# Side-chain requirements at a nanobody–integrase interface

## The two chains and the site

The target is a bacterial integrase, possibly a single domain of it: MPRPDAVRRVKSYSAADGYVYQYYFFEGNRAQRSGSPGGEFTYAISTDRRSAFPFKIFVKQSALDAWAKLNGRPLTSSEEYAVAKMRLFQAFDEGSVQAPPDGQQAAEVLVDESNLEELLKQLGI

The starting binder is a nanobody of 124 residues: QVQLQESGGGLVQAGGSLRLSCTTSGRDKILLTNSWFRQAPGEEREFVGAISWLDGSTYYADSVKGRFTISRDNAKNTFYLQMNSLKTEDTAVYYCAAGRNMSIVLRPGDYAYWGQGTQVTVSS

The predicted pose of the binder on its target:
Amino acid sequence: MPRPDAVRRVKSYSAADGYVYQYYFFEGNRAQRSGSPGGEFTYAISTDRRSAFPFKIFVKQSALDAWAKLNGRPLTSSEEYAVAKMRLFQAFDEGSVQAPPDGQQAAEVLVDESNLEELLKQLGI
Amino acid sequence: QVQLQESGGGLVQAGGSLRLSCTTSGRDKILLTNSWFRQAPGEEREFVGAISWLDGSTYYADSVKGRFTISRDNAKNTFYLQMNSLKTEDTAVYYCAAGRNMSIVLRPGDYAYWGQGTQVTVSS
Repeated sequence: MPRPDAVRRVKSYSAADGYVYQYYFFEGNRAQRSGSPGGEFTYAISTDRRSAFPFKIFVKQSALDAWAKLNGRPLTSSEEYAVAKMRLFQAFDEGSVQAPPDGQQAAEVLVDESNLEELLKQLGI
Repeated sequence: QVQLQESGGGLVQAGGSLRLSCTTSGRDKILLTNSWFRQAPGEEREFVGAISWLDGSTYYADSVKGRFTISRDNAKNTFYLQMNSLKTEDTAVYYCAAGRNMSIVLRPGDYAYWGQGTQVTVSS
């Protein structure tokens, strides 16, 4: 997942919980969780406009492969990025995006077989 | 764990130029503000300059303004300090620093991550 080569602007999302989140896509990487491969999307998130914390979305390859088999084509890189971003917005709306406690790794949410299709429907795919 | 490593220090004649590099590595490295500090013997660590990743803005200490330039290469996870028109008073250990600040900040305590330092010596 490409790292942006140019400066990107910080964007805002007005969540259902009444808070406004500042978010900035930092990078995407291939990664694994317990031996299961997937895409790792890292965002910098701020709720106070002064300091940011990392938050991650992990998109399981098994979910992507299952969708591709059913639909006769793979998702593009742009579509996978969009799915991860939609999952982030969902996490904002759920109120589940919080700074990690000191000394802990970035919190994360999943895109897996249970939620990929719904996220894609929200994107018009 | 985020790690920063400086390189490019050395001996240079007054009036000369030198470019320092700072390479970043590690997990969860949300590095939004990058800066350079320096410390001469017997002195406190002083701010040299900083750059914001968010909008590319820069800020420099008056003592180096017009002579030093900060830039970055996202593909290499590296940012740079180009030092021109060097003076003997620029002699110091130069440190790179990074933080998660949304805007440029000037105090050492505002930065979470630090390199080990690289010596720059400017001879007359």

The site comprises target strand residues, including Tyr24, Phe26, Ala44, Pro54 and Lys56, and loops carrying Arg8, Val10, Arg49 to Ala52 and Gly103 to Ala106. The nanobody meets it with all three binding loops, CDR1, CDR2 and CDR3. Numbering runs sequentially along each chain and follows no antibody scheme.

All structures and binding outcomes here are computer predictions, not measurements. Each mutant is made from, and compared with, the best design so far, called the incumbent.

## CDR2 and CDR3

The first mutant is Gly56Leu + Arg100Tyr. Binder Gly56 only grazes target Val7, whereas Arg100 rests against target Ala52 and Pro54 and shares a backbone hydrogen bond with Ala52. Modelling suggests that the pair greatly loosens binding, so the starting design stays. No reliable pose emerges. Disturbance of the Arg100 contacts is plausible, but neither replacement can be blamed alone.

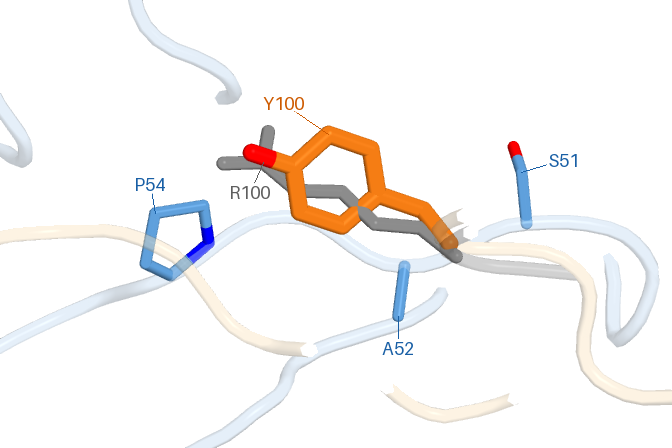
Arg100Tyr is shown with the old side chain in gray, the new one in orange, and target Ser51, Ala52 and Pro54 in blue. Dashes in these pictures mark polar contacts in a single prediction; some don't hold up in repeat predictions, and the text doesn't count them.

Ser103Asp puts a negative charge at a CDR3 position with no persistent target contact. This mutant is predicted to bind less tightly than the incumbent and is set aside. It cannot be placed with confidence, and the contacts do not explain the loss.

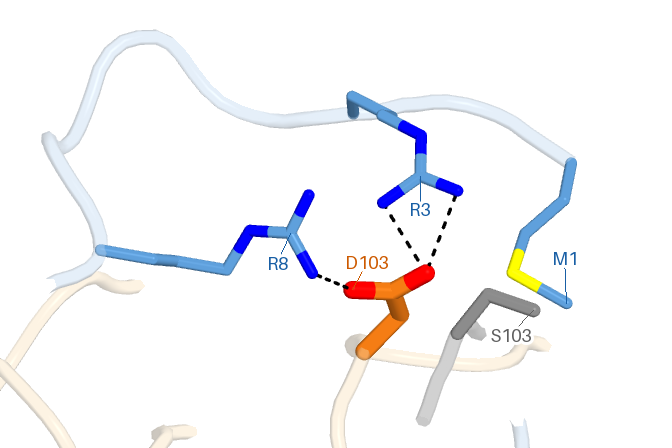
Ser103Asp is shown with target Met1, Arg3 and Arg8.

Trp53Arg replaces a CDR2 aromatic ring that lies against target Phe26. Predicted affinity turns out higher, and the mutant becomes the incumbent. Arg53 packs against target Tyr24 and Phe26 and forms hydrogen bonds to Tyr24 and the Phe26 backbone, while binder Ile30 gains contact with target Ala52 and Phe53. Arginine probably suits the site because its long stem can lie along aromatic rings while its tip donates hydrogen bonds, apparently outweighing the nearby positive charge of target Arg8.

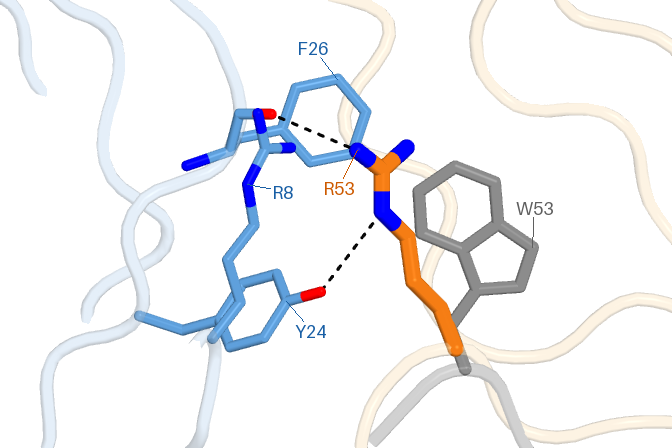
Trp53Arg is shown with target Arg8, Tyr24 and Phe26.

Leu54Phe enlarges the neighbouring binder residue, which sits against target Val10 and Tyr24. The computed verdict is much weaker binding, and leucine is retained. No dependable complex is obtained, but a rigid aromatic ring may be too bulky for the space that leucine occupies.

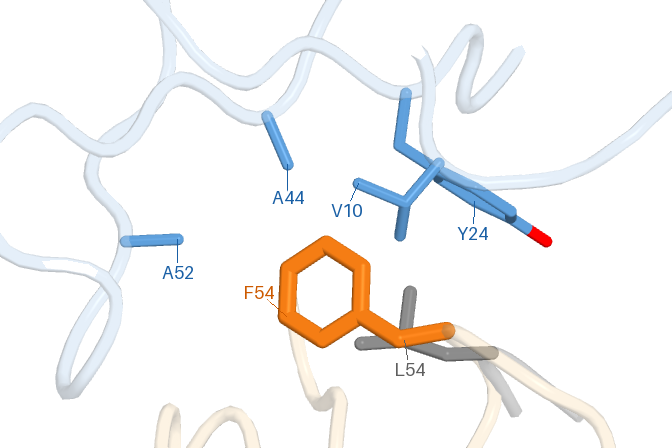
Leu54Phe is shown with target Val10, Tyr24, Ala44 and Ala52.

Asn101Leu + Arg107Lys alters CDR3, where Asn101 brushes target Arg50 and Arg107 has no steady partner on the target. If both replacements are made, binding is expected to be poorer, so neither is kept. Leu101 and Lys107 remain as peripheral as their predecessors, yet binder Arg27 loses its packing with target Gln105, and binder Asp28 its hydrogen bond to the backbone of target Ala106. The cost may therefore arise indirectly, in CDR1.

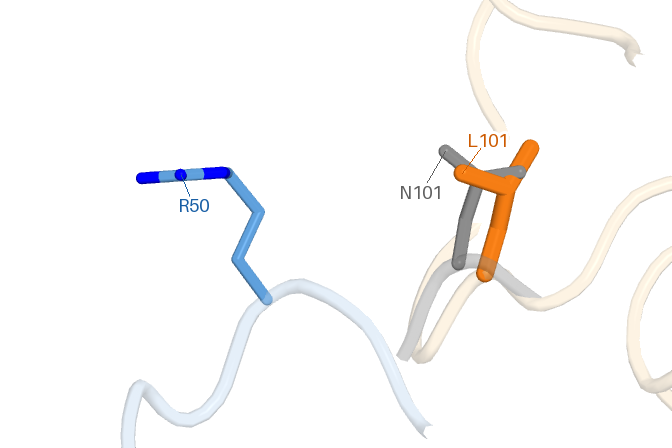
Asn101Leu is shown with target Arg50.

## Around target Phe26

Leu31Gln makes a CDR1 residue polar where it only skims target Phe26. The prediction flags this as possibly neutral for affinity, and the incumbent stands. Gln31 touches the ring just as lightly, suggesting that little depends on a hydrophobic side chain here.

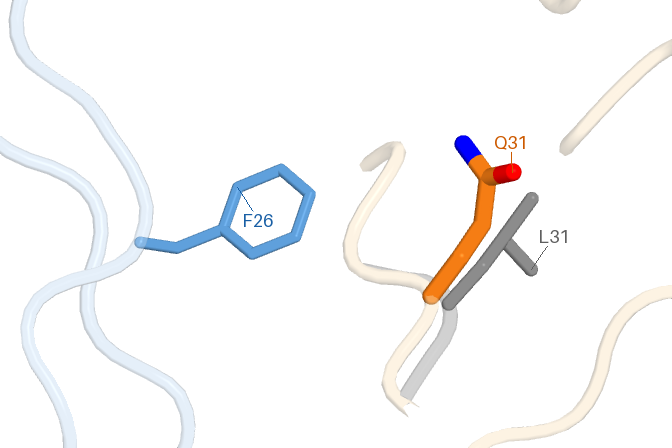
Leu31Gln is shown with target Phe26.

Lys29Ile + Leu31Tyr changes two binder residues at the margin of target Phe26, with Lys29 also grazing target Glu27. The modelled complex suggests essentially unchanged binding, and the pair is not adopted. Tyr31 now packs against Phe26 and Ile29 brushes it, while binder Arg27 loses its packing with target Gln105. These changes may cancel, or each may matter little.

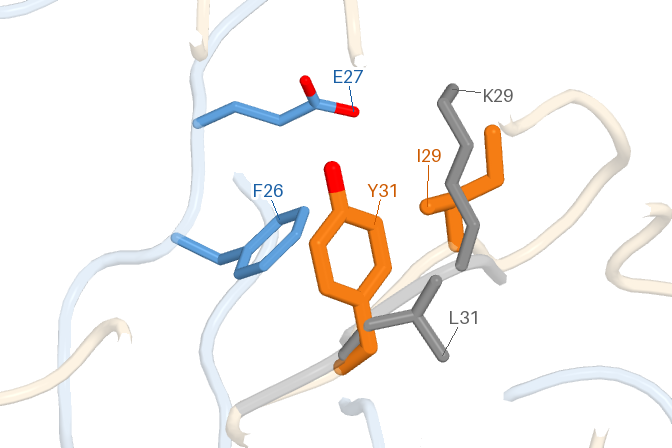
Lys29Ile + Leu31Tyr is shown with target Phe26 and Glu27.

Leu31Phe + Arg53Pro combines the same marginal position with the arginine that engages target Tyr24 and Phe26. This mutant is predicted to bind far less tightly and is discarded. It has no trustworthy pose. Proline restricts the backbone and cannot donate arginine's hydrogen bonds, making it the likelier cause, although its effect is not isolated.

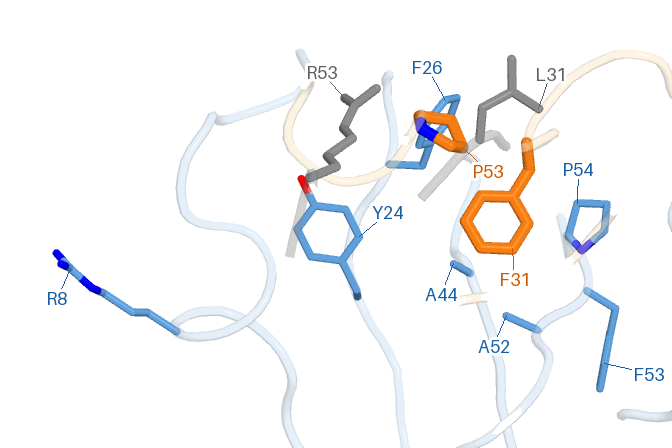
Leu31Phe + Arg53Pro is shown with target residues including Arg8, Tyr24 and Phe26.

Ile30Val + Leu106Thr shortens a CDR1 side chain that contacts target Phe26, Ala44, Ala52, Phe53 and Pro54, and makes polar a CDR3 residue with no stable target contact. Computed affinity comes out higher, and both replacements join Arg53 in the incumbent. Val30 keeps its contacts with Phe26, Ala44 and Pro54, while Thr106 finds no steady partner. Valine may fit the hydrophobic patch more comfortably, or threonine may influence the shape of CDR3, but the contacts do not settle which.

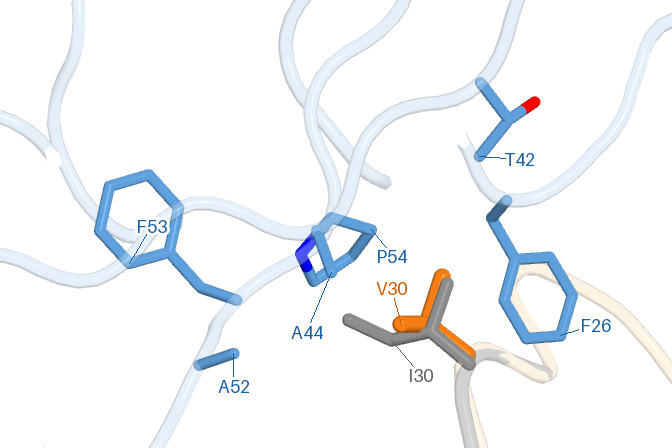
Ile30Val is shown with target residues including Phe26, Ala44 and Pro54.

## Around target Val10 and Tyr24

Leu54Ile + Gly109Glu changes the branching of the binder side chain against target Val10 and Tyr24, and adds a charge at a CDR3 position without regular target contact. The computed verdict is roughly unchanged binding, so the incumbent remains. Ile54 keeps both partners, Glu109 gains none, and binder Arg27 loses a hydrogen bond to target Gln105. Position 54 seems to accept an aliphatic residue of leucine's size more readily than phenylalanine.

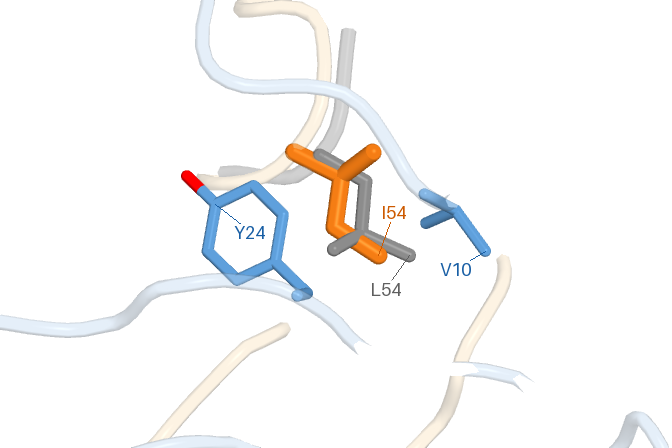
Leu54Ile is shown with target Val10 and Tyr24.

Arg53Val + Met102Thr shortens two long binder side chains. Arg53 lies against target Tyr24 and Phe26, while Met102 nestles among target Val10, Ser46, Arg49, Arg50 and Ser51 and shares a backbone hydrogen bond with Arg50. If both are replaced, binding is expected to be far poorer, and the mutant is dropped. No convincing pose is found. Short, branched side chains probably cannot reach the same surfaces, though the loss cannot be divided between them.

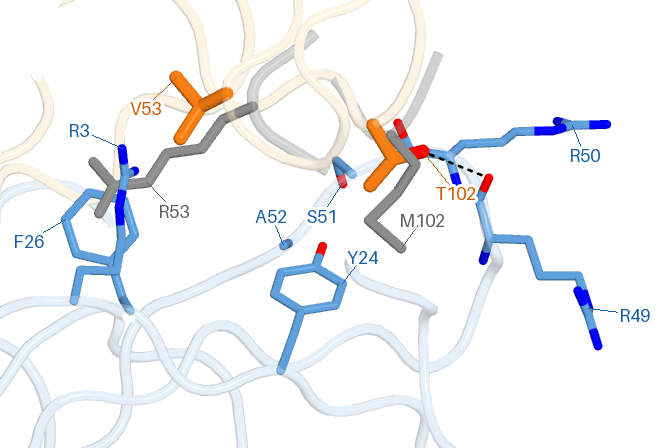
Arg53Val + Met102Thr is shown with target residues including Tyr24, Phe26, Arg49 and Arg50.

## Along CDR1

Thr33Val exchanges a hydroxyl for a methyl group on a binder residue with no sustained target contact. The prediction flags a possible large loss of affinity, and threonine stays. The mutant cannot be positioned reliably, and the contacts offer no explanation. The hydroxyl might support the nanobody's own loop structure.

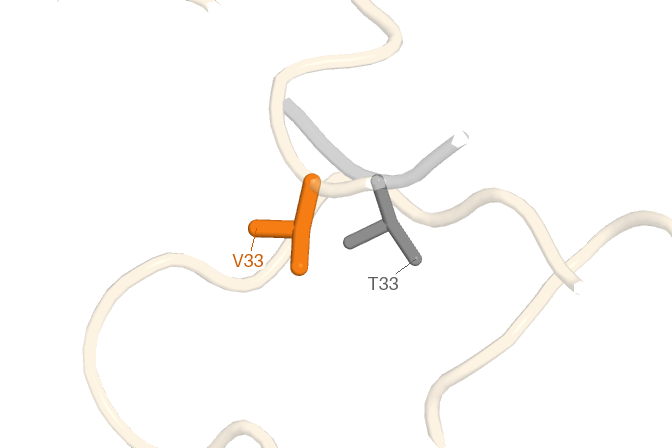
Thr33Val is shown with no target residue close enough to be drawn.

Val30Glu introduces a carboxylate where the binder's valine meets target Phe26, Ala44 and Pro54. Modelling suggests that this loosens binding greatly, so valine is kept. No secure pose results. The probable reason is the cost of stripping water from a charge on a nonpolar patch that accommodates both isoleucine and valine.

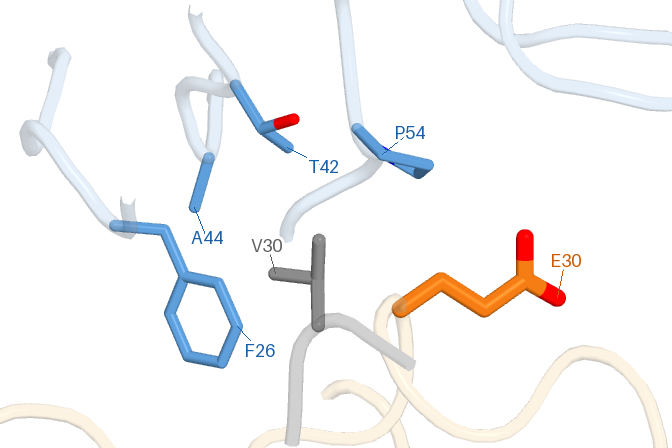
Val30Glu is shown with target Phe26, Thr42, Ala44 and Pro54.

Lys29Val + Leu54Ile revisits the lysine that grazes target Phe26 and Glu27 and the leucine against target Val10 and Tyr24. The mutant is predicted to bind about as tightly as the incumbent and is not carried forward. Ile54 preserves its contacts, Val29 brushes target Phe26 and Pro54, and binder Val30 gains target Ala52 and Phe53. Meanwhile, binder Arg27 releases target Gln105 and binder Arg100 no longer packs against Pro54, so gains and losses may balance.

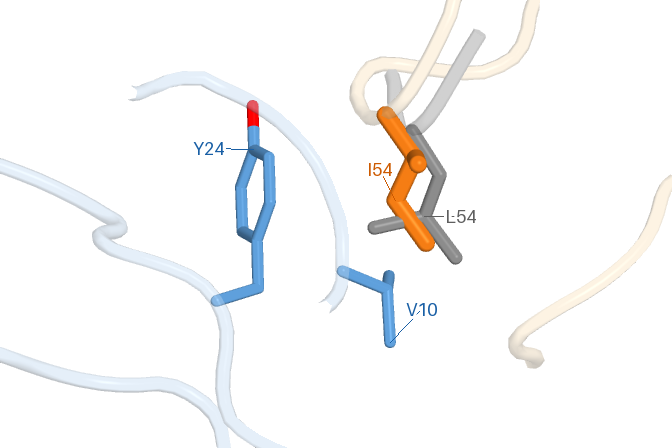
Leu54Ile is shown beside target Val10 and Tyr24.

Asp28Pro + Leu32Phe alters two contacting binder residues. Asp28 forms a salt bridge with target Lys56, lies against target Pro54, Gln105 and Ala106, and hydrogen-bonds to the Ala106 backbone; Leu32 rests on target Phe26 and Ala44. Predicted affinity turns out much lower, and the incumbent holds. With no credible pose, the cause is uncertain: proline removes the charge and constrains the loop, while phenylalanine may crowd the strand surface.

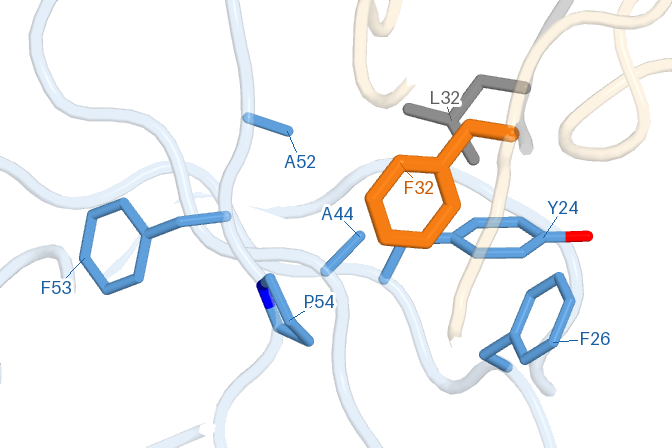
Leu32Phe is shown with target residues including Tyr24, Phe26 and Ala44.

## The interface as a whole

The best design carries Ile30Val + Trp53Arg + Leu106Thr: QVQLQESGGGLVQAGGSLRLSCTTSGRDKVLLTNSWFRQAPGEEREFVGAISRLDGSTYYADSVKGRFTISRDNAKNTFYLQMNSLKTEDTAVYYCAAGRNMSIVTRPGDYAYWGQGTQVTVSS

It is predicted to bind far better than the starting nanobody, although confidence in its modelled interface is moderate.

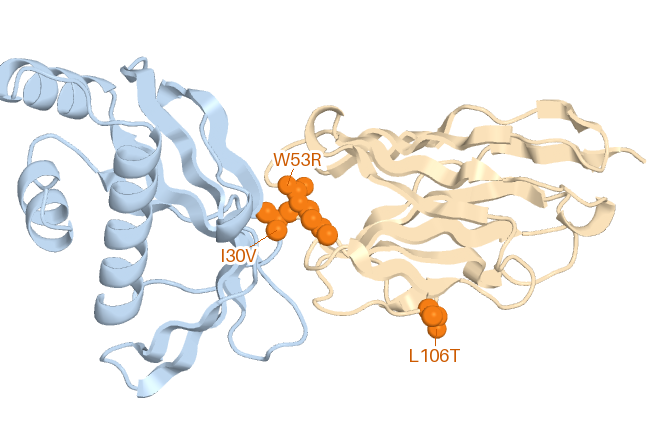
The whole final complex is shown with the target in pale blue, the binder in pale orange and the side chains that differ from the start as orange spheres.

The predictions favor modest aliphatic side chains on the target's hydrophobic surface: binder Val30 and Leu32 against target Phe26 and Ala44, and leucine or isoleucine at binder position 54 against target Val10 and Tyr24. At binder position 53 they prefer arginine, which combines packing with hydrogen bonding, to tryptophan. The favored design also retains Arg27 against target Gln105, Asp28 paired with target Lys56, and Arg100 and Met102 along the target loop from Arg49 to Ala52, though their individual contributions are not isolated.

Binder positions 29 and 31 appear tolerant, with no predicted gain from the replacements tried. The predictions argue against a negative charge at 30 or 103, phenylalanine at 54 and valine at 33. On the weaker evidence of paired replacements, they also discourage proline at 28 or 53, aromatic residues at 32 or 100, and short side chains in place of Arg53 and Met102.